# Design review: a nanobody against a DUF771 domain-containing protein

Target sequence: MQYLEAKIPIPEDCVIIAKIEYEELKKANDLGDTMTLEEVADRLNRSKKWVVDEVLKNPKFKRHLDIRHGGFVHYEKGGGDKYIFLKSKTLDFIENNFSRLLG

Starting nanobody (numbered sequentially, like the target): EVQLVESGGGLVQAGGSLRLSCAASGFTVGDNYMTWYRQAPGKEREWVAAISFEGDTDYADSVKGRFTISRDNSKNTVYLQMNSLKPEDTAVYYCNVETMGPGYRLTEYWGQGTQVTVSS

All structures and binding effects here are computed estimates that only experiments could confirm.

## Y33K, F53N, M100W, R105P

In the starting binder, Tyr33 lay against target Pro59 and Lys60, Phe53 against Arg63 and His69, and Met100 against His64 and Phe93. Binder Arg105 hydrogen-bonded to the target's Asn96 backbone. Relative to the parent, this variant was predicted to strongly disfavor complex formation. No reliable pose emerged, perhaps because two aromatic surfaces were lost while proline constrained CDR3.

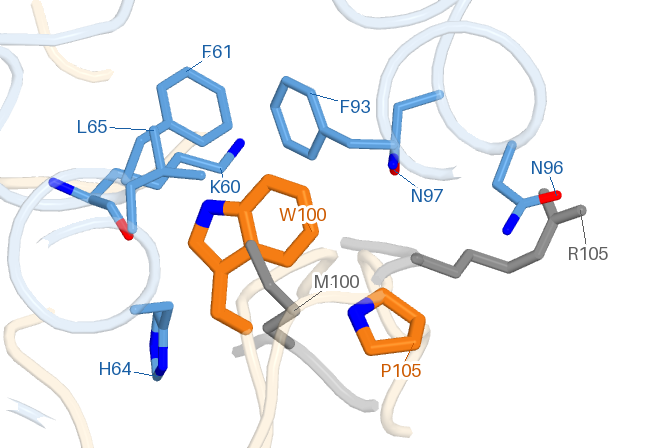
M100W and R105P near target His64, Phe93 and Asn96, with old side chains gray, new ones orange and target residues blue. Here and below, any dashes link polar atoms that lie close in one sampled model; only those that persist from model to model count as bonds in the text.

## T28P, Y33H, S52T, E98L

Binder Thr28 and Ser52 had no steady target contact, Tyr33 covered target Pro59 and Lys60, and Glu98 formed salt bridges with target Lys60 and Arg100. The modelled variant was a much weaker binder. Its placement was uncertain, but the edits at 33 and 98 were the likelier causes, since they altered existing contacts.

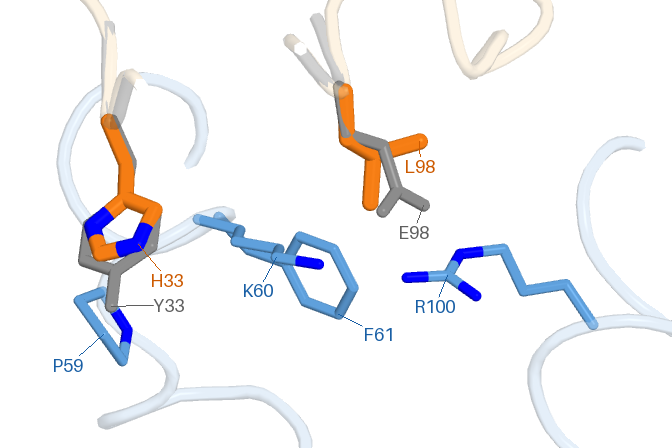
Y33H and E98L overlaid on the parent's pose, near target Pro59, Lys60 and Arg100.

## Y33H, M100S, R105Y, L106Q

Alongside binder Tyr33, Met100 and Arg105, this variant changed Leu106, which nestled against target Phe61, Phe93 and Asn97. Predicted affinity fell sharply, and no dependable pose remained. Serine and glutamine probably offered the target's phenylalanines too little nonpolar surface.

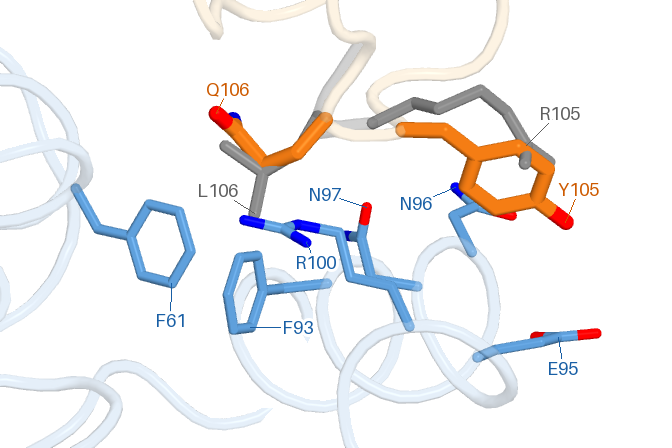
L106Q and R105Y overlaid on the parent's pose, near target Phe61, Phe93 and Asn96.

## E98M, T99S, Y104F, R105L

Binder Glu98 paired with target Lys60 and Arg100, Thr99 grazed His64, Tyr104 rested on Phe72, Lys89 and Phe93, and Arg105 bonded to the Asn96 backbone. Here the edits raised predicted binding, and the variant became the parent.

Met98 gave up the salt bridges but lay along target Lys60, Phe61 and Arg100, with a backbone hydrogen bond to His64. Ser99 and Phe104 kept their predecessors' contacts, while Leu105 touched target Asn96 without the hydrogen bond. Binder Tyr37 and Asn96 gained hydrogen bonds to target Lys60, and binder Asp31 a backbone bond to target Arg63. Flexible methionine may have suited the aromatic ring and the hydrocarbon stems of the basic residues, although its contribution was not isolated.

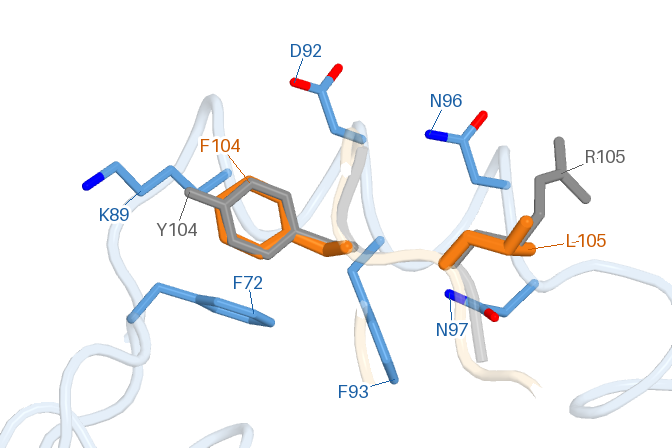
Y104F and R105L near target Phe72, Lys89, Phe93 and Asn96.

## T28P, Y33L, S52D, L105R

Binder Thr28 and Ser52 made no lasting contact, Tyr33 met target Pro59 and Lys60, and Leu105 met target Asn96. The edits appeared to strongly disfavor the complex in the model.

Pro28 and Asp52 stayed clear of the target, Leu33 kept the same partners, and Arg105 hydrogen-bonded to target Asn96. Binder Leu106 gained target His64, but both it and Met98 lost target Arg100. That loss, or the missing ring at 33, may have mattered, though the contacts did not fully explain so large a drop.

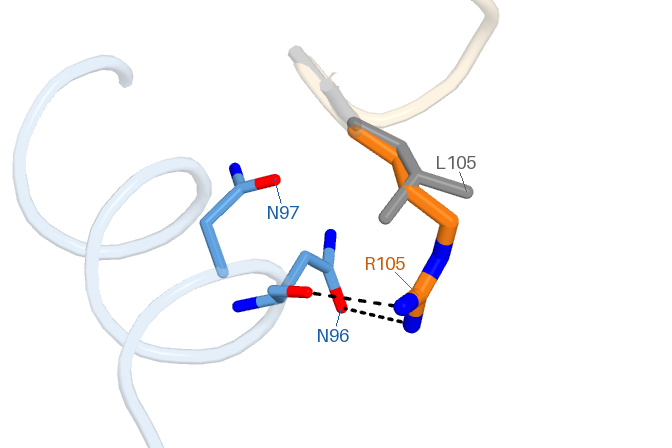
L105R near target Asn96 and Asn97.

## N96G, G103Q, L106E, E108Y

Binder Asn96 and Glu108 engaged target Lys60, Gly103 made a backbone hydrogen bond to target Asn96, and Leu106 sat among target Phe61, Phe93, Asn97 and Arg100. The variant was modelled as a far weaker binder, with no settled position. Placing a charge beside phenylalanines while removing partners of Lys60 was plausibly costly.

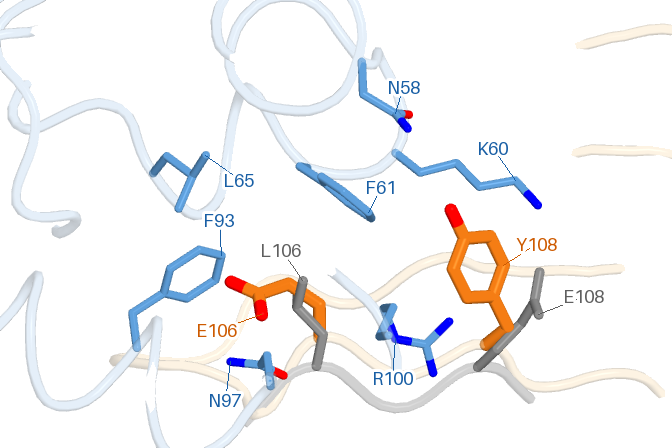
L106E and E108Y overlaid on the parent's pose, near target Lys60, Phe61 and Phe93.

## D31F, N32L, T35A, F104Y

Binder Asp31 formed a salt bridge with target Arg63, Asn32 and Thr35 brushed His64 and Lys60 respectively, and Phe104 lay on Phe72, Lys89 and Phe93. Computed affinity decreased.

Phe31 kept only the backbone bond to target Arg63, Leu32 remained peripheral, and Ala35 lost contact. Tyr104 added target Asp92, and binder Glu108 gained a salt bridge to target Arg100, but binder Asn96 lost its bond to target Lys60. Leaving Arg63 without an acidic partner may have outweighed the gains.

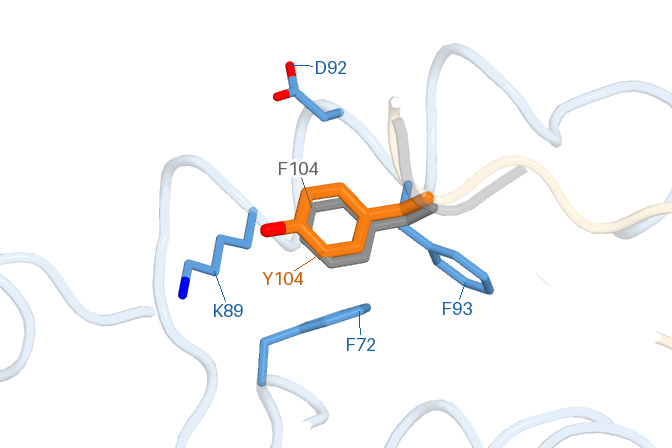
F104Y near target Phe72, Lys89, Asp92 and Phe93.

## F53S, S99Y, G103D, F104D

Binder Phe53 covered target Arg63 and His69, Ser99 skimmed His64, Gly103 bonded to Asn96, and Phe104 lay on Phe72 and Phe93. These edits greatly lowered predicted binding and left the pose unresolved. Two rings were lost, and the new aspartates may have been unwelcome near target Asp92.

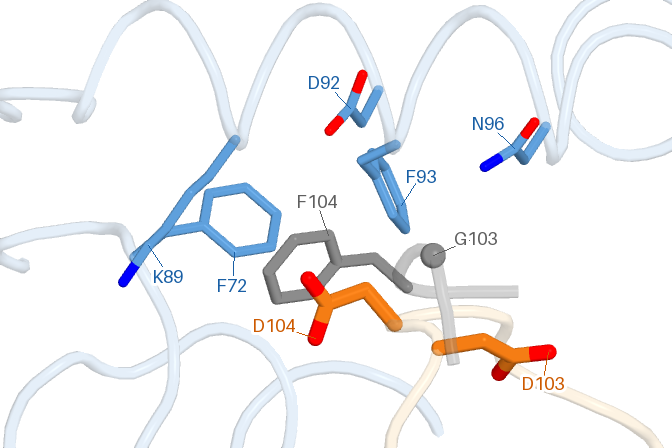
F104D and G103D overlaid on the parent's pose, near target Asp92, Phe93 and Asn96.

## F53I, S99E, F104M, L106Y

Binder Phe53 met target Arg63 and His69, Ser99 lay just by His64, and Phe104 and Leu106 shared target Phe93. Complex formation was predicted to be much less favorable, with no convincing placement. Positions 53, 104 and 106 stayed largely hydrophobic, suggesting that shape mattered too, although Glu99 could also have been responsible.

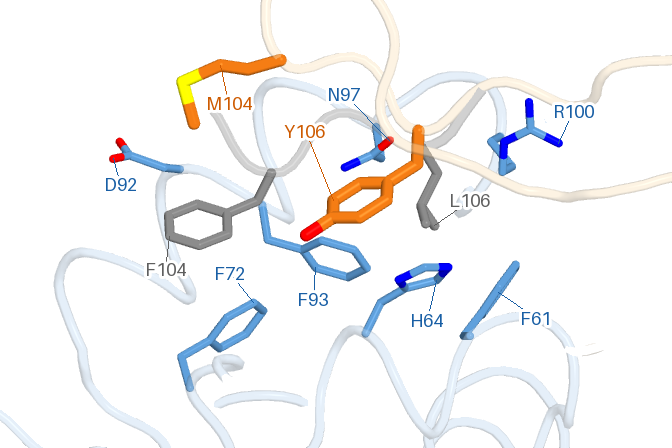
L106Y and F104M overlaid on the parent's pose, near target Phe61, Phe72 and Phe93.

## F53G, M98K, S99G, F104Y

Binder Phe53 leaned on target Arg63 and His69, Met98 on Lys60, Phe61 and Arg100, and Phe104 on Phe72 and Phe93, while Ser99 grazed His64. The variant seemed a much weaker binder in the model, and its pose was unreliable. Glycine removed the packing surface at 53, and Lys98 was probably repelled by its basic neighbors on the target.

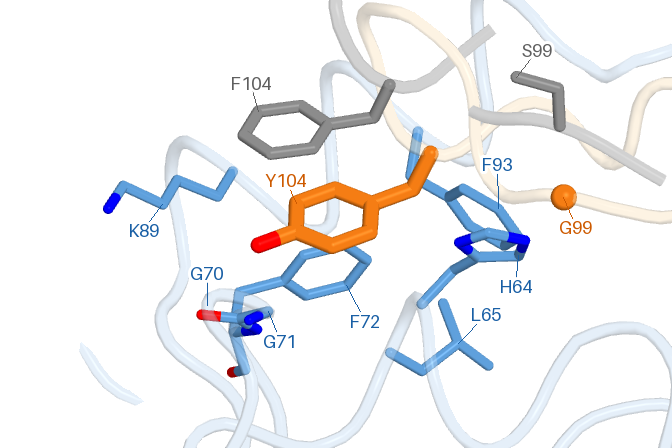
F104Y and S99G overlaid on the parent's pose, near target His64, Phe72 and Phe93.

## S99R, L105F, L106F, T107P

Binder Ser99 and Thr107 were marginal contacts of target His64 and Arg100 respectively, Leu105 touched Asn96, and Leu106 fitted against Phe61 and Phe93. Expected affinity dropped steeply, without a well-defined complex. A bulkier residue at 106 with proline next door may have distorted CDR3.

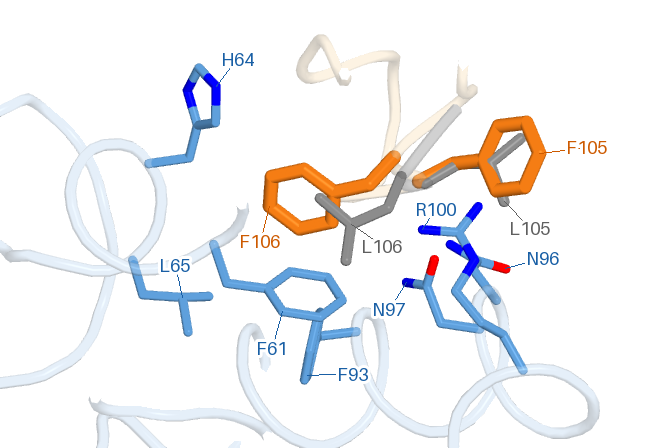
L106F and L105F near target Phe61, Phe93 and Asn96.

## N32Q, Y33W, T35M, L105K

Binder Asn32 and Thr35 lightly touched target His64 and Lys60 respectively, Tyr33 covered Pro59 and Lys60, and Leu105 met Asn96. Here predicted binding was far lower, and no trustworthy pose was found. Larger side chains at 33 and 35 could have crowded target Lys60.

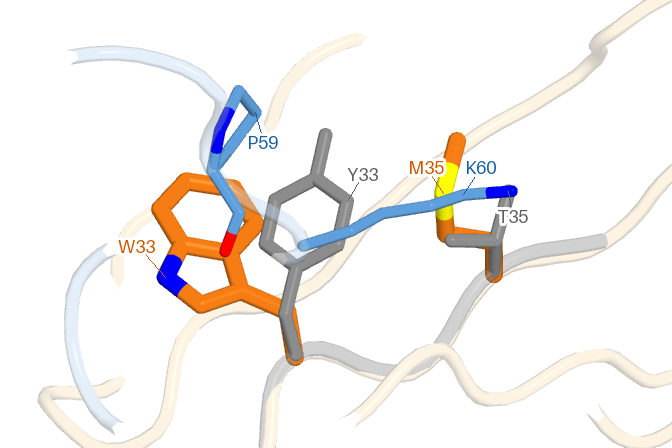
Y33W and T35M overlaid on the parent's pose, near target Pro59 and Lys60.

## Y33R, T35I, F53L, L105I

Binder Tyr33 and, faintly, Thr35 contacted target Lys60, Phe53 met Arg63 and His69, and Leu105 met Asn96. The edits were computed to weigh heavily against the complex, whose geometry became uncertain. Arg33 brought positive charge to an already basic patch, while Leu53 lacked a flat face for target Arg63.

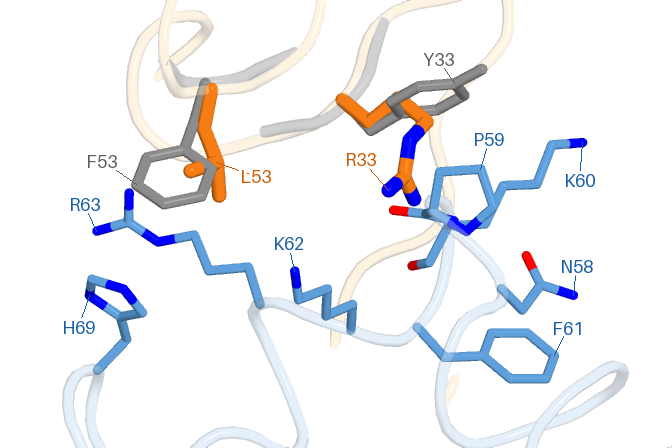
Y33R and F53L overlaid on the parent's pose, near target Lys60, Arg63 and His69.

## N32P, Y33F, N96P, F104I

Binder Asn32 brushed target His64, Tyr33 and Asn96 engaged target Lys60, and Phe104 rested on Phe72 and Phe93. The modelled variant bound far more weakly and had no clear pose. Prolines may have disturbed CDR1 and the base of CDR3, so the result said little about the conservative Y33F.

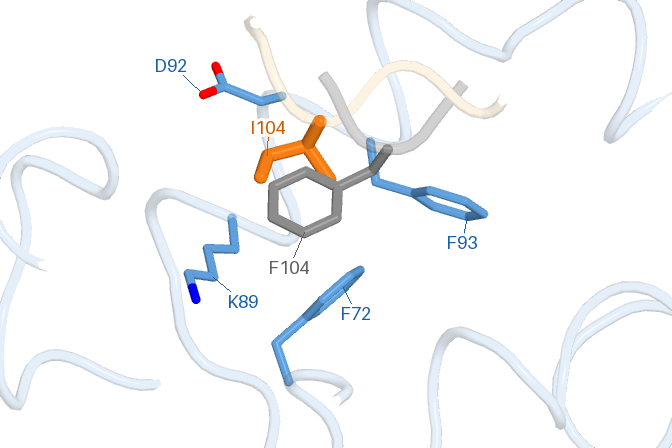
F104I near target Phe72, Lys89 and Phe93.

## D31Y, Y33R, L106I, E108N

Binder Asp31 and Glu108 formed salt bridges with target Arg63 and Lys60 respectively, Tyr33 covered Pro59, and Leu106 met Phe61 and Phe93. Predicted affinity decreased greatly, and the binder could not be placed reliably. Removing two acids and adding arginine probably worsened the charge match with this basic surface.

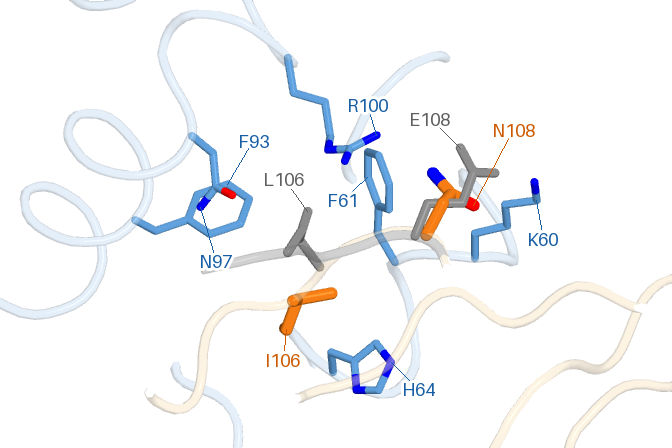
L106I and E108N overlaid on the parent's pose, near target Lys60, Phe61 and Arg100.

## N32E, S99L, F104Y, L105R

Binder Asn32 and Ser99 only skimmed target His64, Phe104 lay on Phe72, Lys89 and Phe93, and Leu105 touched Asn96. These edits raised computed binding, and the variant became the parent.

Glu32 took over the salt bridge to target Arg63 from binder Asp31, while Leu99 remained peripheral. Tyr104 reached target Asp92, and Arg105 regained the hydrogen bond to the target's Asn96 backbone. Binder Met100 added target Phe72, and Leu106 added target His64 and a backbone bond to Arg100. CDR3 may have seated more closely, but no single edit could be credited. F104Y and L105R, both reversions, had each appeared in variants predicted to be weaker.

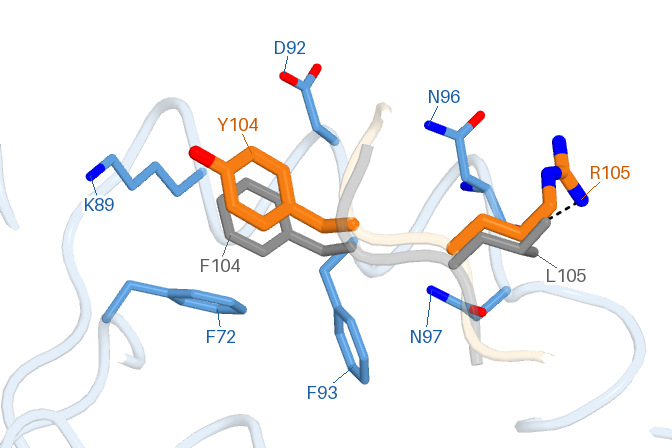
F104Y and L105R near target Phe72, Asp92, Phe93 and Asn96.

## L99Y, M100H, L106S, E108Q

Binder Leu99 grazed target His64, Met100 and Leu106 both lay against His64 and Phe93, and Glu108 paired with Lys60 and Arg100. Relative to the parent, the edits were predicted to strongly disfavor binding, leaving no credible pose. Losing nonpolar packing and salt bridges together was the likely reason.

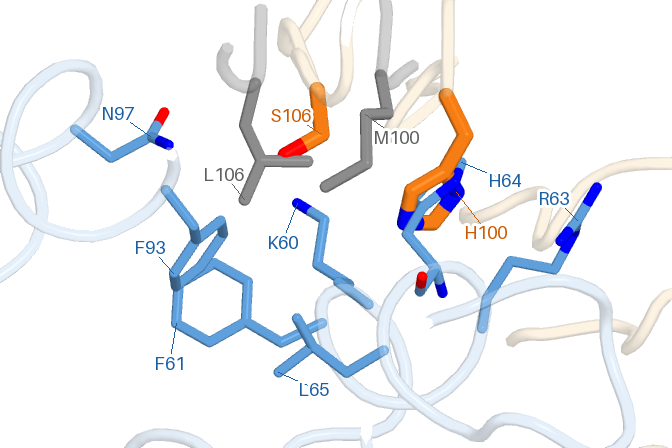
L106S and M100H overlaid on the parent's pose, near target Phe61, His64 and Phe93.

## The overall best design

The N32E, S99L, F104Y, L105R variant remained the best. It differed from the start by N32E, E98M and T99L, and was predicted to bind far better, with a confidently modelled interface.

Final sequence: EVQLVESGGGLVQAGGSLRLSCAASGFTVGDEYMTWYRQAPGKEREWVAAISFEGDTDYADSVKGRFTISRDNSKNTVYLQMNSLKPEDTAVYYCNVMLMGPGYRLTEYWGQGTQVTVSS

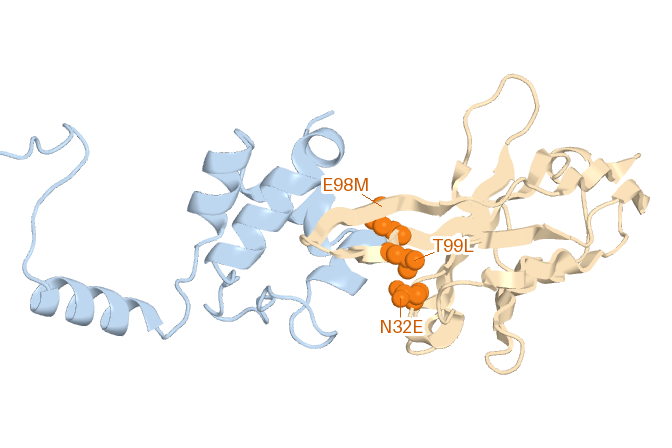
The final complex, with the target pale blue, the binder pale orange and side chains that differ from the start as orange spheres.

## What this target wants from a binder

The predictions favored a nonpolar CDR3 core, with binder Met98, Met100 and Leu106 covering the patch formed by target Phe61, His64, Phe72 and Phe93. Binder position 104 suited tyrosine or phenylalanine, while 105 accommodated arginine or leucine. Backbone hydrogen bonds from binder Gly103, Tyr104 and Leu106 to target Asn96, Asn97 and Arg100 helped hold the loop.

Around this core, they favored binder Tyr33 on target Pro59 and Lys60, and Phe53 on target Arg63 and His69. The basic residues were best served by polar partners: a binder acid at 31 or 32 for Arg63, Glu108 for Lys60 and Arg100, and binder Tyr37 and Asn96 for Lys60.

The predictions argued against positive charge at binder 33 or 98, polar replacements in the core, and new prolines in the binding loops. Every variant that replaced Tyr33, Phe53, Met100 or Leu106 was predicted to be far weaker, even with similar side chains. Because edits always came in groups, these preferences remain inferences.